Substitutions in a minibinder against 2-aminomuconate deaminase

The target was 2-aminomuconate deaminase, a bacterial enzyme from Pseudomonadota. Its site was a mostly helical surface that mixed hydrophobic side chains with acidic and basic ones.

Target sequence: MKPFEATITAVPTRTGEVVIPVELRADVDQFHYAPARRAGDFVYLSGIVAANGETKPMNAEGFRLELRRVFTLIARLLHACGARLEDVVELQMFHVFGSDRLALDKAGQLAVIAAVRDEFFAAPYPAAVELAVAELNPDGGLVEIKATAFAPLPG

Starting binder, 65 residues: DDDDLDDEEIALEFRAIVYNFAKALKGASEEDKKEILEAIESVLSNLDEEQKKLFEEFMEEYKKN

Structure prediction before any mutation:
Amino acid sequence: MKPFEATITAVPTRTGEVVIPVELRADVDQFHYAPARRAGDFVYLSGIVAANGETKPMNAEGFRLELRRVFTLIARLLHACGARLEDVVELQMFHVFGSDRLALDKAGQLAVIAAVRDEFFAAPYPAAVELAVAELNPDGGLVEIKATAFAPLPG
Amino acid sequence: DDDDLDDEEIALEFRAIVYNFAKALKGASEEDKKEILEAIESVLSNLDEEQKKLFEEFMEEYKKN
């Protein structure tokens, strides 16, 4: 039994739907983006940013917890669209390295990200791209993760 | 099996939901806060006592950040 299933709004579109969990309603109304959008057999998630709003450096353990939050929200959005983590065909990750907000070097930051990702994704793994960017839209963001799934609905 | 859900997995889901509510409240006008609080109360009404306690603990944690 899933505790928050009744708290998700589905908005029909010509090719599928947008799903809006209640805790993201304010963001949708203010910033005008779809948390998850189904178009036919594909589900497109908006990027989710790890680590923002902190005023002091985060250590490795804090970063792991933040990353688990991000991947958990990805899983929740996929489920709301009738998909699962194993349906993810592509992950895109946009990293900010050398941030004053994280007490890890590039190698350490990548190692923590990879370890947490492995808690959620198993072989044969989604296709992936990872690259460094100068900054993310949310101030202090450390990585933005965007998932795309292929999840045909039953008949 | 759904009966074998990990308590850690349930706690992570609550953390993700609470984080977004807490973040929305920090940035909201007084009118928008009312709507967000009503949404929180709707979520709480669907929880058992243990789940409600966990939700409120995480809300307090994020409110201090």

All structures and outcomes described here came from computation, and none was measured in an experiment.

At the start, the binder's first helix supplied most of the contacts. Its F14 and I17 lay against target F4, its N20 and F21 against target E23, and its Y19 against target R69. From the second helix, I36 met target A26, and V43 met target F4 and T7. Each variant was built on and compared with the best design so far, called the template. Residues belong to the binder unless marked as the target's.

With E13K made, binding was expected to be poorer. E13, in the first helix, had formed a salt bridge with target R76. Lysine would put a positive charge beside that arginine, so repulsion is a reasonable inference, although the variant could not be placed reliably on the target.

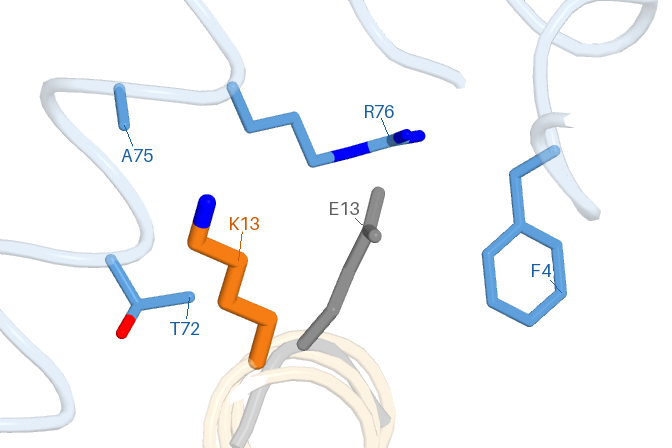
E13K laid onto the earlier pose near target F4, T72, A75 and R76, with the old side chain gray, the new one orange and target residues blue. Each close-up shows one of several predicted models, with close polar atoms joined by dashes; the text follows the consensus of the predictions, so the two can differ.

The E13Q/I36V variant was predicted to bind less strongly. Glutamine lacked the charge that had paired with target R76, and valine shortened the side chain that had rested on target A26. No dependable binding arrangement emerged, and either substitution could have been responsible.

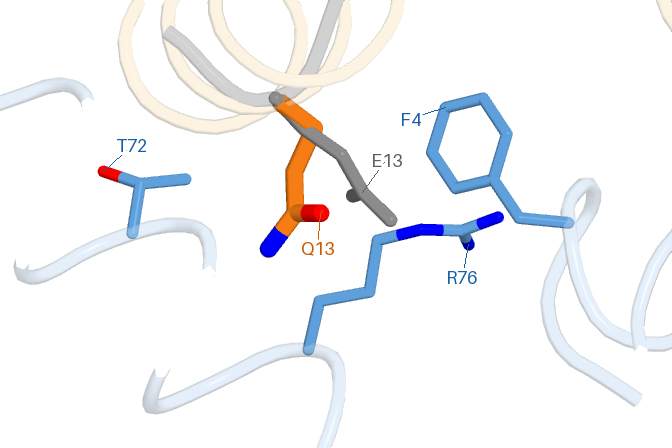
E13Q with target F4, T72 and R76.

With G27R introduced, predicted affinity rose. Glycine had made no lasting contact from this part of the first helix. Arginine formed a salt bridge with target D27, hydrogen-bonded to target Q30 and lay against target F31. Its length and charge apparently suited this acidic patch, and the variant became the template.

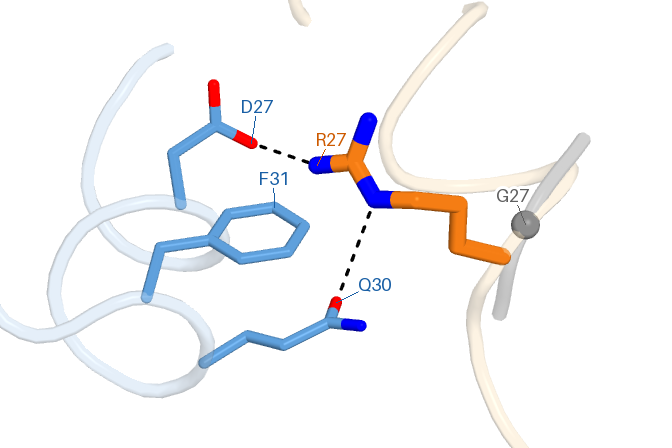
G27R with target D27, Q30 and F31.

I17H/Y62D was predicted to bind about as strongly as the template and was not kept. I17 had touched target F4, E23 and R76, and histidine traded the target's E23 for its T72. In the third helix, Y62 had only grazed target R69, whereas aspartate met target L65. The binder shifted and E13 lost its salt bridge, so gains and losses may have cancelled.

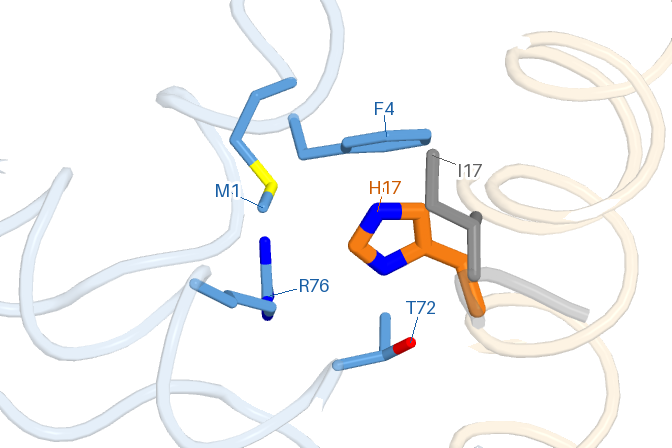
I17H with target M1, F4, T72 and R76, the old binder laid onto the new pose.

In a word, the prediction for N20Q/R27N was worse. N20 had sat against target E23 and L24, but the longer glutamine left the latter and hydrogen-bonded to target R69. Asparagine at 27 gave up the arginine's interactions and only brushed target E54 as the binder shifted. Either loss could explain the decline.

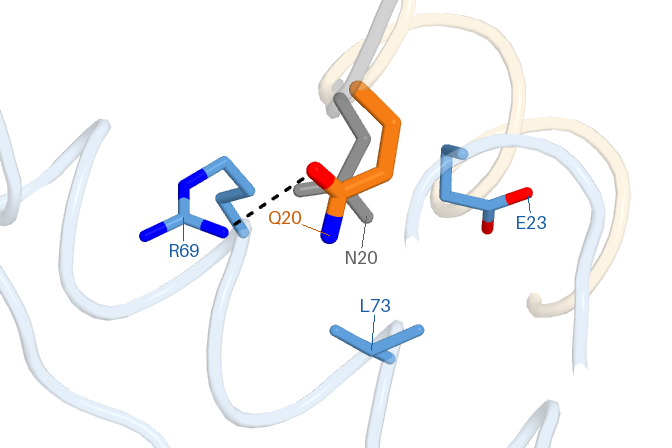
N20Q with target E23, R69 and L73, the old binder laid onto the new pose.

With L5Y/F14I made, binding was expected to be better. L5, in the opening loop, had lacked a steady partner, while tyrosine reached target K2. Isoleucine at 14 kept the hydrophobic contact with target F4 using a smaller side chain. The two contributions could not be separated, and both substitutions entered the template.

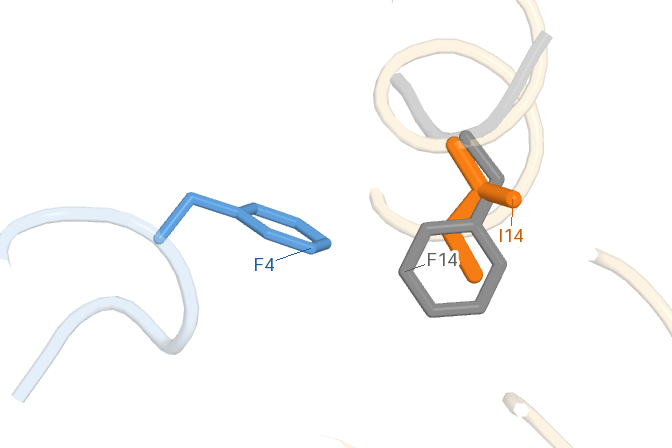
F14I with target F4.

The N20L variant was predicted to bind far less strongly. Leucine retained the contacts with target E23 and L24 and added target L73, so the contacts did not readily explain the loss. One possibility is that a polar amide was easier to bury beside the target's glutamate than a hydrocarbon of similar size.

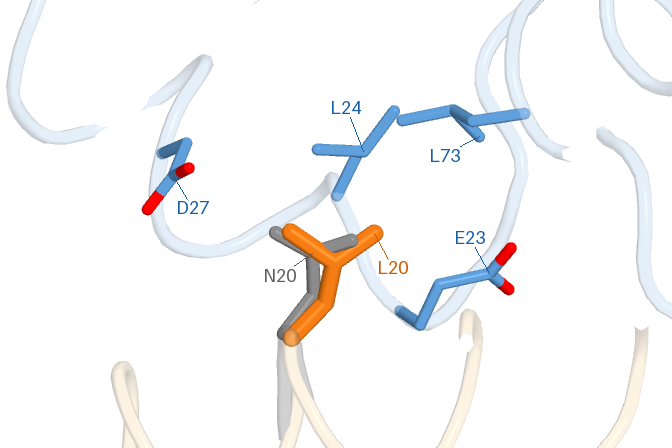
N20L with target E23, L24, D27 and L73.

With Y19E/A39Y introduced, predicted affinity fell sharply. Glutamate still touched target R69, but it replaced an aromatic ring with a negative charge near target E66. In the second helix, A39 had scarcely reached target V22, while tyrosine pressed against target V22 and R25. Repulsion at 19 was a plausible cause, though bulk at 39 may have contributed.

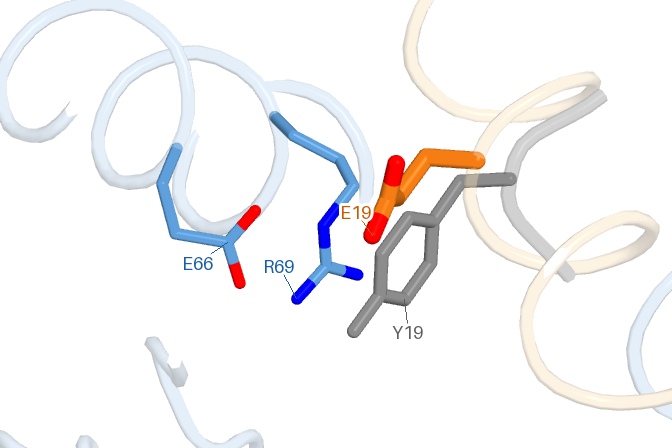
Y19E with target E66 and R69.

E13L/R27H was predicted to bind about as strongly as the template, which stayed unchanged. Leucine surrendered the salt bridge at 13 but remained against target F4 and R76 and added target T72. Histidine lost the arginine's hold on target D27 and F31. Better packing at one position may have offset the loss at the other.

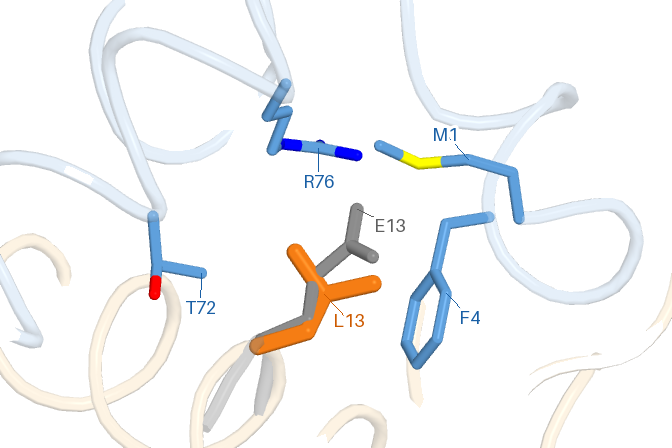
E13L with target M1, F4, T72 and R76.

Put briefly, the prediction for Y19R was far worse. Tyrosine had lain against target R69, and aromatic rings are common partners for arginine's flat charged group. A second arginine would tend to repel it, although the variant gave no trustworthy pose in which to check this.

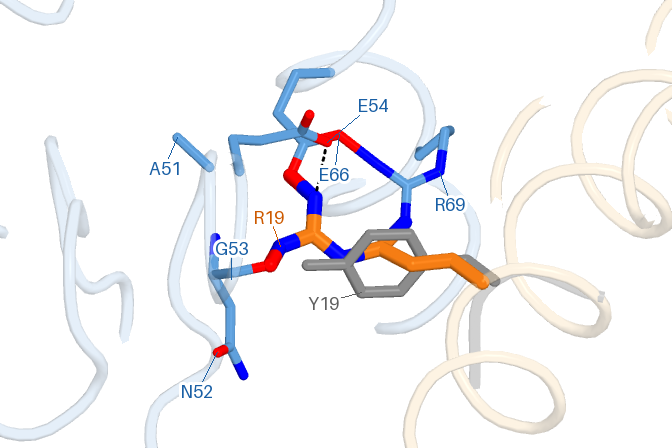
Y19R with target N52, E54, E66 and R69 among the surrounding residues.

With Y5L/E13L made, binding was expected to be better. Position 5 returned to leucine and moved from target K2 to target M1. L13 again lay against target F4, T72 and R76, this time with R27 intact. Hydrophobic packing may thus have replaced the salt bridge in a way that lysine and glutamine could not, though the change at 5 could share the credit. Both substitutions were carried forward.

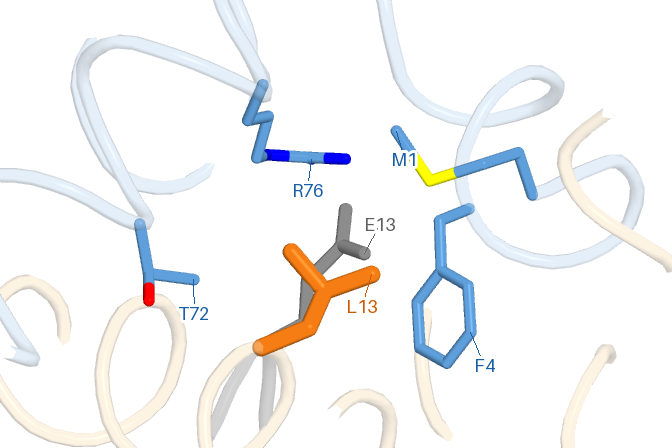
E13L with target M1, F4, T72 and R76.

The A16Y/F21H variant was predicted to bind less strongly. A16 had sat just within reach of target R69, T72 and L73. Tyrosine contacted target F4, T72 and L73 and hydrogen-bonded to target E23 and R76, but the binder adopted a different pose. Histidine at 21 lost the phenylalanine's contacts with target V22 and E23. The large ring at 16 may have displaced the helix.

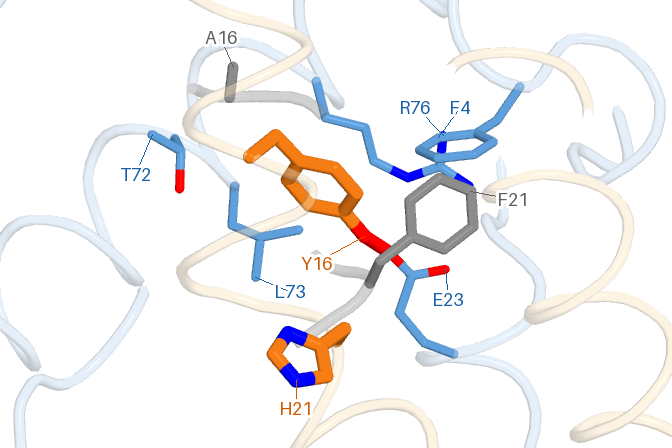
A16Y/F21H with target F4, E23, T72, L73 and R76, the old binder laid onto the new pose.

With A16Q/Y19D introduced, predicted affinity fell steeply. Glutamine reached farther than alanine, meeting target R69 and L73 and hydrogen-bonding to target E23. Aspartate replaced the tyrosine's packing with a contact that included a salt bridge to target R69, but it also approached target E54 and E66. Those acidic neighbours may have outweighed the pairing, though crowding at 16 was also possible.

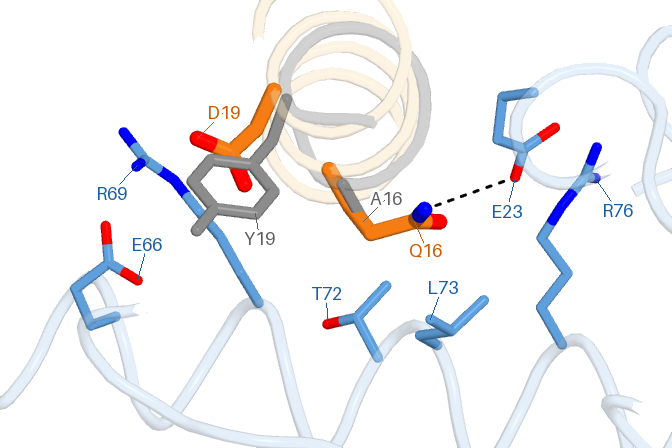
A16Q/Y19D with target E23, E66, R69, T72, L73 and R76.

L5F/A24L was predicted to bind much more weakly than the template. Position 5 switched from target M1 to target H79. In the first helix, leucine pressed on target A26, which alanine had only skimmed. Meanwhile N20 lost target L24 and R27 lost target F31, suggesting that added bulk disturbed the fit nearby.

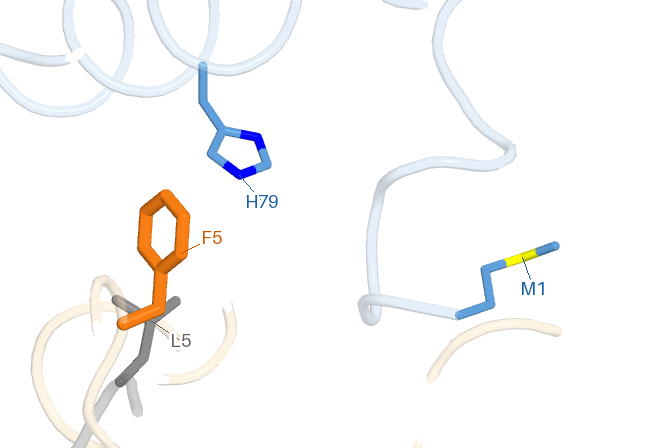
L5F with target M1 and H79.

In a word, the prediction for I10V/A16T was neutral. Valine settled against target F4 and threonine against target R69 and L73, where the original first-helix residues had made only glancing contact. These modest changes in size seemed tolerated, but they were not kept.

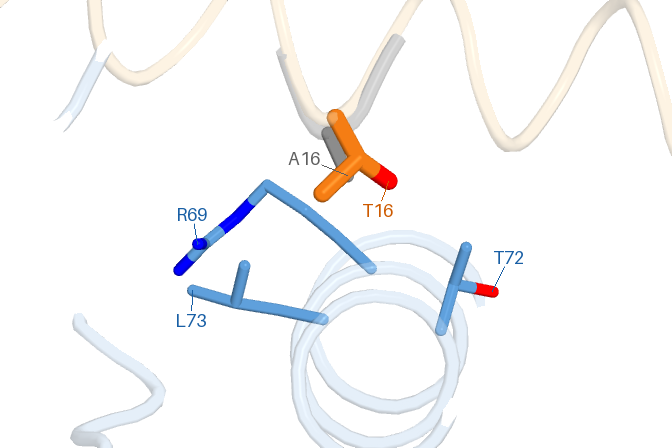
A16T with target R69, T72 and L73.

With I17Q made, binding was expected to be comparable. Glutamine kept the isoleucine's contacts with target F4 and R76 but lost target E23. The binder shifted, bringing its opening loop to target H79, which may have compensated. The template retained isoleucine.

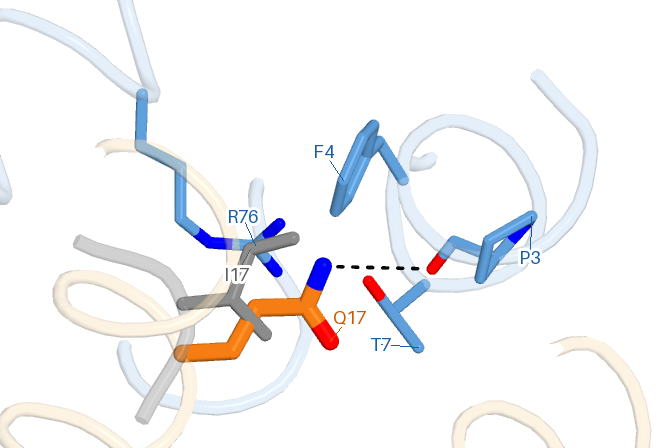
I17Q with target P3, F4, T7 and R76, the old binder laid onto the new pose.

The R27N/N65H variant was predicted to bind about as strongly and was not adopted. Asparagine lost the arginine's contacts with target D27, Q30 and F31. At the binder's C terminus, position 65 left target E54 for target E61, G62 and L65. The pose shifted and E9 formed a salt bridge with target R84, so new contacts may have made up for the missing arginine.

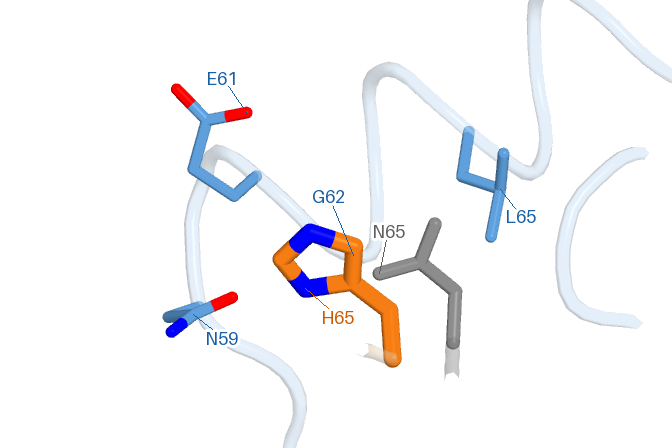
N65H with target N59, E61, G62 and L65, the old binder laid onto the new pose.

With N20D/V43A introduced, predicted affinity fell sharply. Aspartate stayed against target E23 and L24 but brought a negative charge close to target D27. The smaller residue at 43 exchanged target T7 for target F4. Repulsion at 20 was a plausible cause, although the effect of V43A was not isolated.

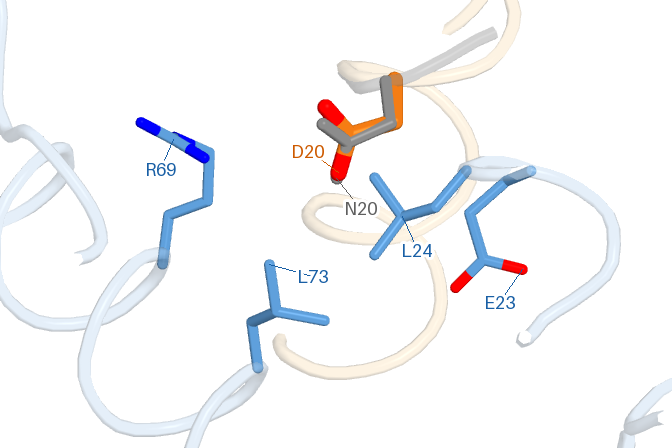
N20D with target E23, L24, R69 and L73.

The best design overall was the template produced by Y5L/E13L, which differed from the start by E13L/F14I/G27R. It was predicted to bind far better than the starting binder, and its interface was modelled with confidence.

Final sequence: DDDDLDDEEIALLIRAIVYNFAKALKRASEEDKKEILEAIESVLSNLDEEQKKLFEEFMEEYKKN

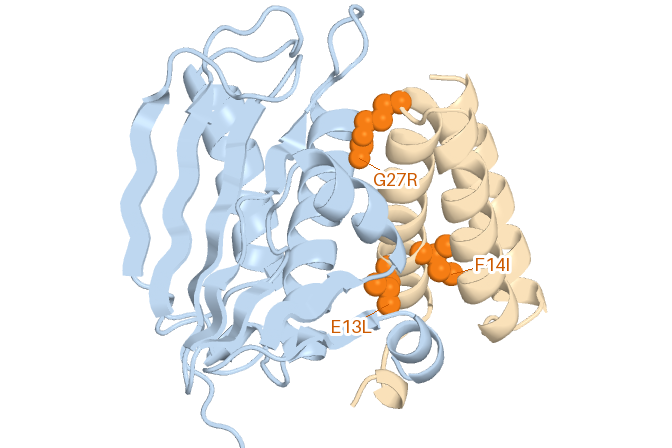
The final complex, with the target pale blue, the binder pale orange and the side chains that differ from the start as orange spheres.

The predictions favored an interface carried by the first helix, with hydrophobic L13, I14 and I17 gathered around target F4, although position 17 also accepted glutamine. Farther along, they favored tyrosine at 19 against target R69 and a short, neutral amide at 20 beside target E23 and L24, with F21 retained against target V22. Arginine at 27, reaching target D27, Q30 and F31, was the only substitution predicted to help on its own, though its loss could apparently be offset elsewhere.

The predictions argued against lysine at 13, a charge of either sign at 19, and leucine or aspartate at 20. Bulky replacements for the alanines at 16, 24 and 39 also accompanied weaker predicted binding, but like the acidic substitutions at 19 and 20, they were tried only alongside a second change.